# Editing a minibinder against a phospholipase D family protein

The target was a phospholipase D family protein from Burkholderiaceae, possibly a single domain of it.

Target sequence: MLKTIASAKRTIRVSAYVFTSREVARALAQAKARGVDVAVAVDARENLSGPARGASAVALSMLLRVGIPVRTIDAFAIHHDKTVTVDGETVQTGSFNFSAAAARKNSEDVLVLWNCPAIAQAYTAHWQSRWVQGTPYRARGES

Starting binder, 79 residues: EVWLAEATQISPNELEVAVRIKGQGKSEKVFTKARRKRILARILEAVKYLPGVESISQKVVKRKGRAYLVFTVKLKKSN

A model of the two together, with the target as the first chain:
């Protein structure tokens, strides 16, 4: 995942279930600092009120601090998407590295599709359809 | 494990996706029945948002000394 994020030159679109990884948040922030257009959608319930809420607040606040828009998706009971789409041509799919628990699972298989604009654009359109239903995430309002 | 794939548009309605296993792959034998099944499941996930997927076929090939699992994805023709 980190190599895919580091390769980005134009855009990154993230769909995550739970987002607690400071390492991934740092990589996304570094991409934003390079001028990459980054946006992140996460499950509302798991990141706002679930057991990972505290760790999510830390990781997502790292994104907000650098101006990365974050939205929570609650239009479905559980938002389970776990993808990163880069530059409209690369897709990484799999359930790891958004949280430490996912990264440790032995059954995690990751597919990285390089130079796949047809697939990446379909994923971006799906991401956009969820994004428009999302609520902007705010860590603590007026910090 | 990590699978690396690259897609090639063969025609307006046919996409080829060539998959290799990161850090492995000189022998076609790395694509065991179980591994091909797991990779296929991820390929199906990867293409689920493409409009009009009609069929997917697969074969194991060797290219320039490296083994690939190659998927051919056929899409419905646009009228």
């Amino acid at each position: 995942m980190l190599k895919t994020i580091a390769s980005a030159k134009r855009t990154i679109r993230v769909s995550a279930y739970v987002f607690t990884s400071r390492e991934v948040a740092r990589a996304l922030a570094q991409a934003k600092a390079r001028g990459v257009d980054v946006a992140v959608a996460v499950d509302a319930r798991e990141n706002l009120s679930g057991p990972a809420r505290g760790a999510s607040a830390v990781a997502l606040s790292m994104l907000l601090r650098v101006g990365i828009p974050v939205r929570t998706i609650d239009a479905f009971a559980i938002h389970h998407d776990k993808t990163v789409t880069v530059d409209g041509e690369t897709v990484q799919t799999g359930s790891f590295n958004f949280s430490a628990a996912a990264a440790r699972k032995n059954s995690e298989d990751v597919l990285v599709l390089w130079n796949c604009p047809a697939i990446a654009q379909a994923y971006t359109a799906h991401w956009q359809s969820r994004w428009v239903q999302g609520t902007p995430y705010r860590a603590r309002g007026e910090s | 494990e990590v699978w690396l794939a690259e897609a090639t548009q063969i025609s307006p309605n046919e996409l080829e996706v060539a998959v290799r296993i990161k850090g492995q792959g000189k022998s076609e034998k790395v694509f065991t029945k179980a591994r091909r099944k797991r990779i296929l499941a991820r390929i199906l996930e990867a293409v689920k948002y493409l409009p009009g997927v009609e069929s997917i076929s697969q074969k194991v090939v060797k290219r320039k000394g490296r083994a690939y699992l190659v998927f051919t994805v056929k899409l419905k023709k646009s009228n």

The site comprised a target strand, D109 to W114, an adjacent helix bearing A118, I119, A122, Y123 and H126, and nearby loop residues such as D81 and C116. All structures and binding outcomes here came from prediction rather than measurement.

Each variant was built on the best design so far, called the reference, and compared with it. Replacements always refer to the binder.

## K22M/Y49K

K22M/Y49K gave a large predicted loss. Binder loop residue Y49 had rested against target A122, Y123 and H126 and hydrogen-bonded to H126, whereas K22 had no lasting contact. The variant could not be placed reliably. Losing the aromatic ring was the likelier cause, though neither replacement was tested alone.

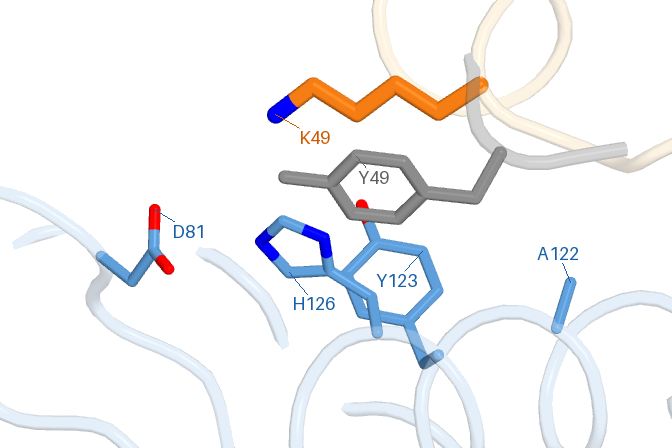
Y49K overlaid on the reference pose near target D81, A122, Y123 and H126, with the old side chain gray, the new one orange and target residues blue. Throughout, dashed lines are the polar contacts of just the one model drawn; the discussion ignores those that don't recur across predictions.

## E1H/Y49D

Computed binding went down sharply with E1H/Y49D, and the pose again became uncertain. Binder E1 had made backbone hydrogen bonds with target E108, D109 and V110. Both variants so far had exchanged Y49 for a charged residue, suggesting that the target helix suited a broad ring, although E1H may have contributed.

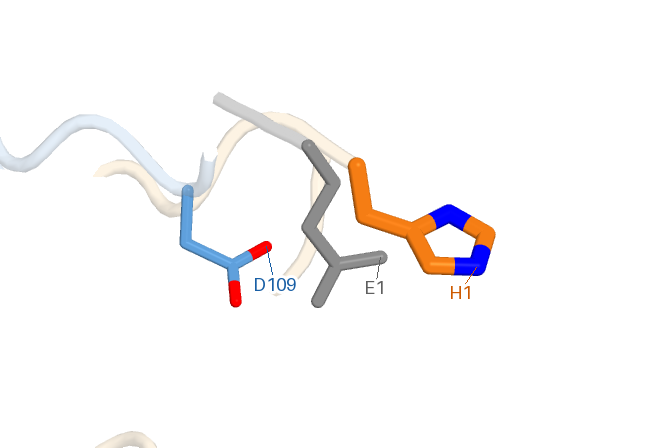
E1H beside target D109.

## L4M/E6K

L4M/E6K left predicted binding about the same and was not kept. On the binder's first strand, methionine touched target V112 as leucine had. E6 had only grazed target W114, N115 and C116, and lysine only grazed W114, so the charge reversal had little to disturb.

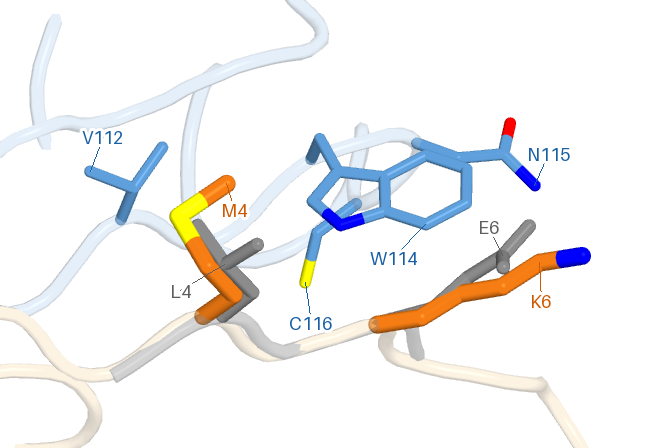
L4M/E6K with target V112, W114, N115 and C116.

## W3F/A5I

The predicted effect of W3F/A5I was negative. Binder W3 and A5 had paired through their backbones with target V110, V112 and W114, while W3 lay against D109 and L111, and A5 against L113. No dependable pose emerged, and either replacement could have been responsible.

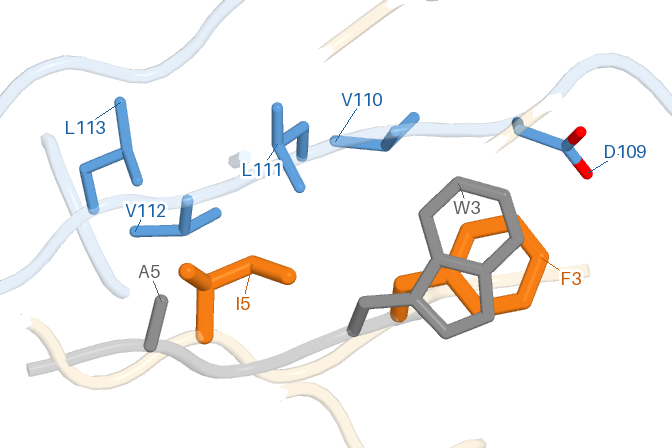
W3F/A5I along target D109, V110, L111, V112 and L113.

## A5T

A5T alone was expected to make a weaker binder, again without a trustworthy pose. Threonine and isoleucine both branch close to the backbone, so the space beside target L113 probably fitted alanine's methyl group and little more.

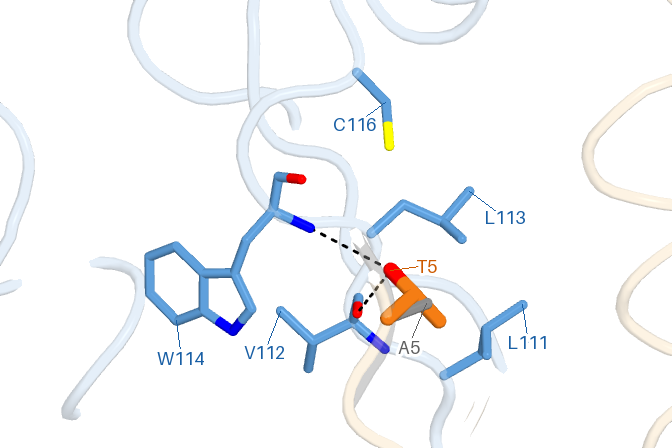
A5T among target L111, V112, L113, W114 and C116.

## L4Y/A46G

With L4Y/A46G, computed binding held level and the reference stayed. Tyrosine preserved the contact of position 4 with target V112. On the binder helix, A46 had brushed target L111, L113, I119 and Y123, while glycine made a backbone hydrogen bond to Y123, with no evident net benefit.

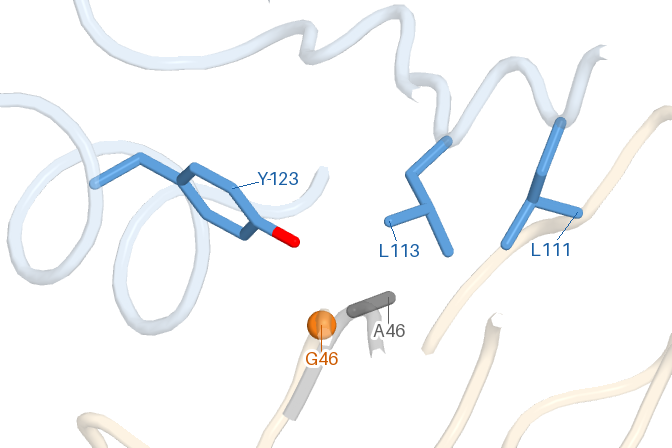
A46G near target L111, L113 and Y123.

## W3F

W3F alone produced a predicted gain and became the reference. Phenylalanine retained tryptophan's contacts with target D109 and L111 and its strand pairing. Elsewhere, binder R42 settled against D109 and K48 formed a salt bridge with target D81, although E45 also approached that like charge. The smaller ring may have let the helix seat better. The result also pointed to A5I as the cause of the earlier W3F/A5I loss.

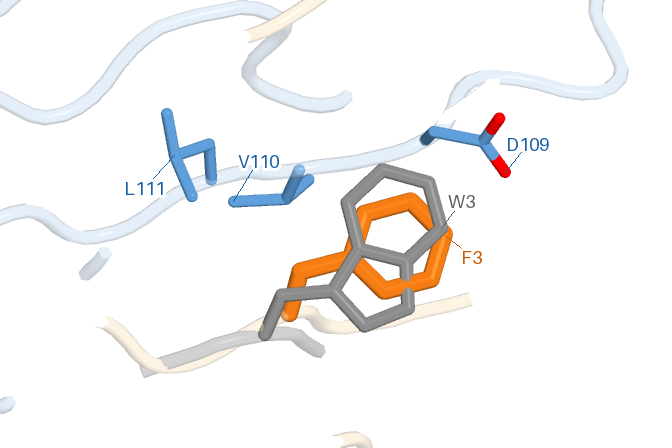
W3F with target D109, V110 and L111.

## K48L

K48L lowered computed binding. Leucine, at the end of the binder helix, could not replace the salt bridge to target D81 and found no stable partner. Binder R42 also stopped leaning on target D109. This single replacement suggested that a positive charge near D81 mattered.

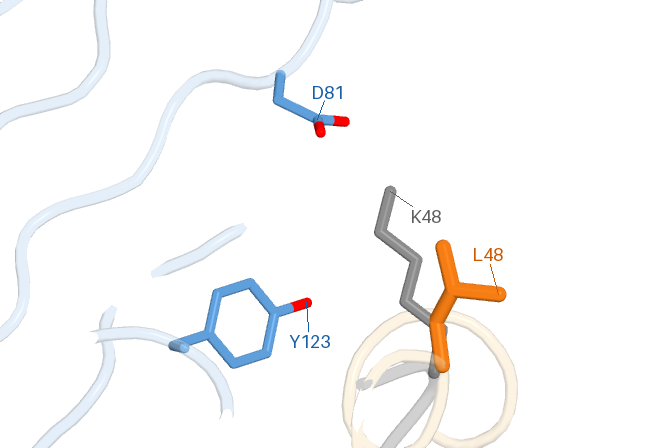
K48L near target D81 and Y123.

## L4E/V17L

L4E/V17L was expected to be a stronger binder and was carried forward. Position 4 traded its nonpolar contact with target V112 for a hydrogen bond to W114. On the binder's second strand, V17 had only skimmed target L113, whereas the longer leucine reached I119, from which binder V47 withdrew. Either the hydrogen bond or the added hydrophobic reach could have helped.

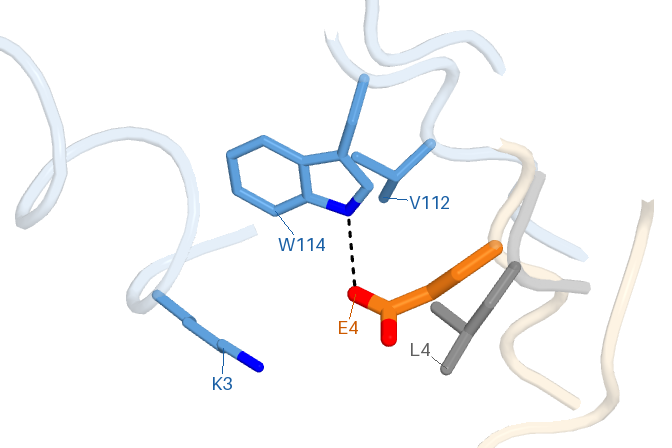
L4E with target K3, V112 and W114.

## E28A

E28A was neutral in the prediction and was set aside. Neither glutamate nor alanine at this binder loop position engaged the target consistently.

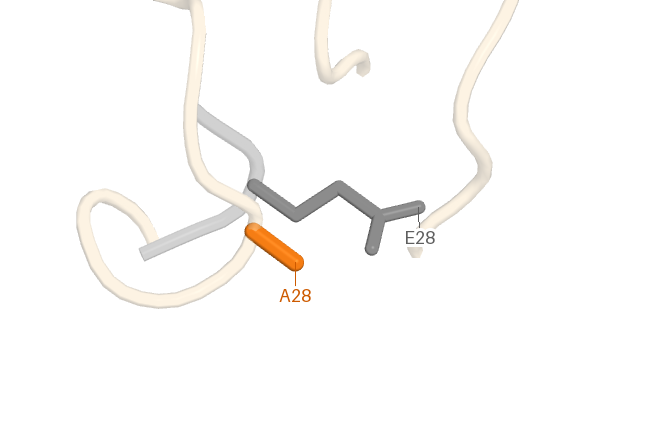
E28A, with no target residue close enough to be drawn.

## E1H/E4F

A predicted loss followed E1H/E4F. Histidine removed a like charge near target D109 and paired with E108 and V110, but lacked the backbone hydrogen bond to D109. Phenylalanine exchanged the W114 hydrogen bond for contact with V112, and binder A7 lost its backbone pairing with W114. Since tyrosine had been tolerated at position 4, an aromatic ring there was not a sufficient explanation.

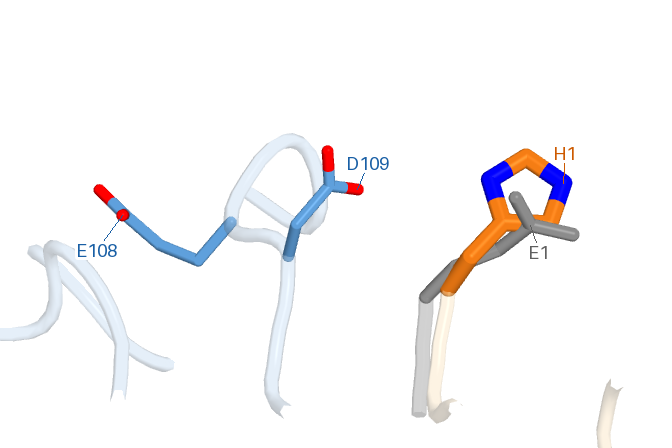
E1H beside target E108 and D109.

## E6L/A7E

For E6L/A7E, the predicted effect was negative. In this reference, binder E6 had hydrogen-bonded to target N115; leucine lay against W114 instead. Glutamate at position 7 kept the C116 contact and reached the backbone of A118 and I119, but lost alanine's pairing with W114. Binder L15 also parted from C116 and I119. The new contacts apparently did not make up for disturbing this end of the strand.

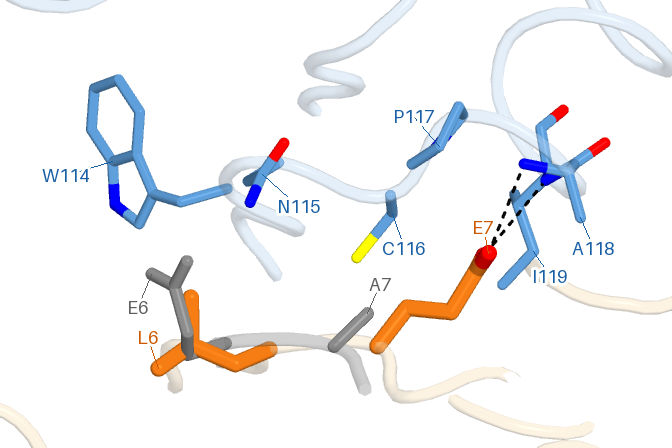
E6L/A7E with target W114, N115, C116, P117, A118 and I119.

## E45Y/K48N

Computed binding fell with E45Y/K48N. Tyrosine on the binder helix removed the like charge near target D81, touched T93 and kept the backbone hydrogen bond to Y123. Asparagine, however, gave up the D81 salt bridge. That echoed K48L and plausibly explained the loss, leaving the value of E45Y unresolved.

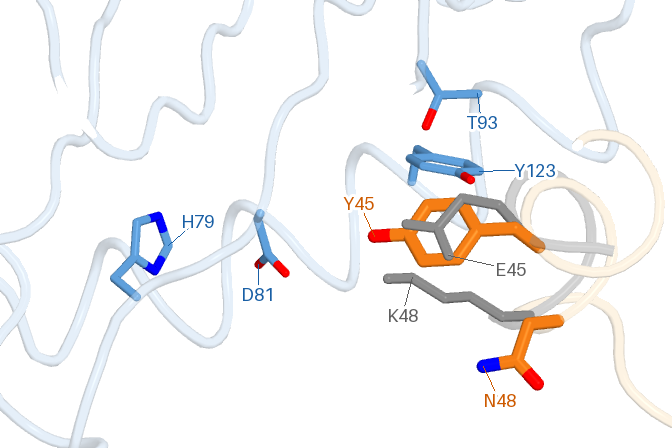
E45Y/K48N near target H79, D81, T93 and Y123.

## F3Y/E4V

F3Y/E4V made no appreciable predicted difference, so the reference stood. Tyrosine preserved the strand pairing, added a hydrogen bond to target D109 and touched L111. Valine lost the W114 hydrogen bond and hardly reached V112 or W114. The changes may have offset each other, or both may have mattered little.

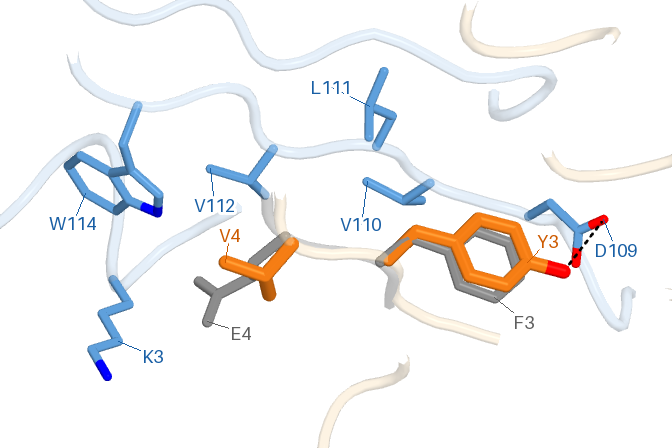
F3Y/E4V with target K3, D109, V110, L111, V112 and W114.

## E1Y/F3R

E1Y/F3R was expected to be a weaker binder. Arginine replaced the ring's contact with target D109 with a salt bridge and kept the strand pairing. Tyrosine paired with E108 and V110 but, like histidine earlier, lacked the backbone hydrogen bond to D109. Binder R38 already offered D109 a positive charge, so another may have been worth less than the ring, though E1Y could share responsibility.

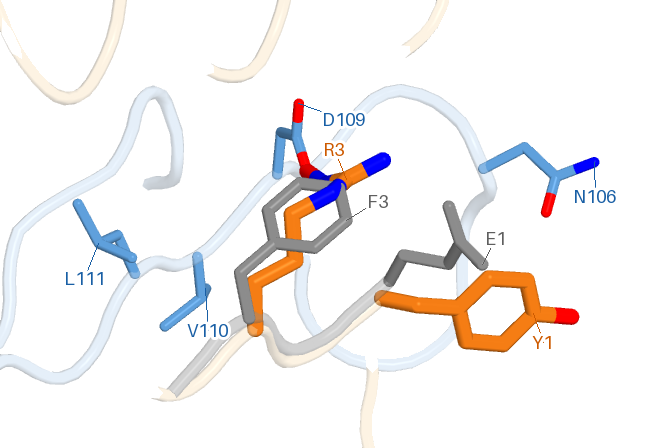
E1Y/F3R near target N106, D109, V110 and L111.

## V2E/V47T

The predicted effect of V2E/V47T was positive, and this variant became the reference. Strand position 2 remained marginal, brushing target V112 as well as V110, and helix position 47 still only skimmed I119. Binder L50 regained its hold on I119, but that had also happened in losing variants. The contacts did not explain the gain.

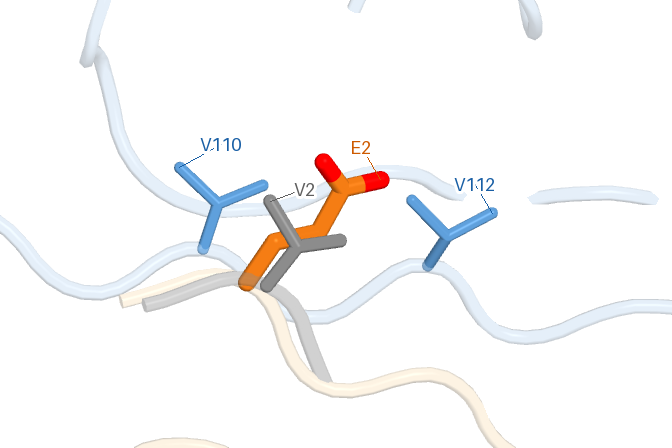
V2E beside target V110 and V112.

## L75R

Computed binding was essentially unchanged by L75R, which was not adopted. L75, on the binder's fourth strand, had no persistent target contact, and arginine just reached A118. Binder F3 also regained contact with target L111, without evident benefit.

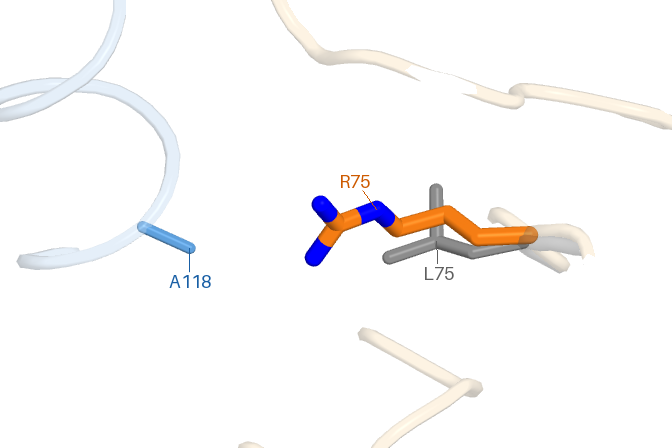
L75R near target A118.

## The resulting design

The best design carried V2E, W3F, L4E, V17L and V47T. It showed a large predicted gain over the start, with a confidently modelled interface.

Final binder: EEFEAEATQISPNELELAVRIKGQGKSEKVFTKARRKRILARILEATKYLPGVESISQKVVKRKGRAYLVFTVKLKKSN

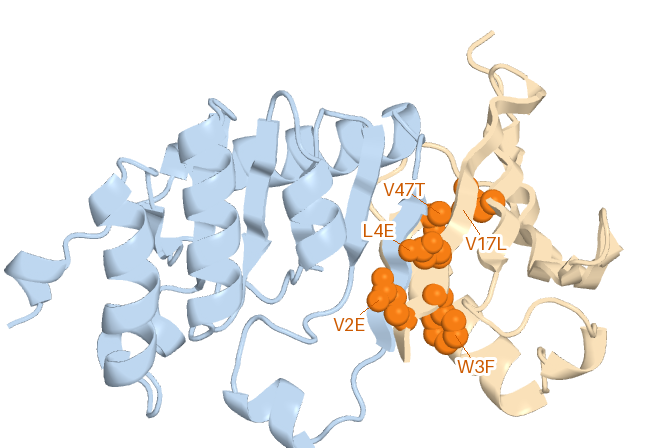
The final complex, with the target pale blue, the binder pale orange and the side chains that differ from the start as orange spheres.

## What this target wants from a binder

The predictions favored a binder strand that paired with the target's, using backbone hydrogen bonds from positions 1, 3, 5 and 7 to target E108, V110, V112 and W114. Position 3 suited a single aromatic ring, with phenylalanine preferred to tryptophan, and position 5 favored alanine over branched side chains. Position 4 was more permissive. Variants replacing E1 or A7 all fared worse, though each carried another replacement.

Beside the strand, the favored design placed binder L15, L17 and L50 against the hydrophobic patch formed by target L113, C116, A118 and I119. Binder Y49 covered target A122, Y123 and H126 and hydrogen-bonded to D81 and H126. Positive side chains met the acidic target residues, with binder K48 at D81, and R38 and R42 at D109.

The predictions argued against branching at position 5, removing the charge at 48 and, less directly, exchanging the ring at 49 for a charged side chain. An extra hydrogen bond or salt bridge did not reliably raise computed binding when established contacts were given up alongside it.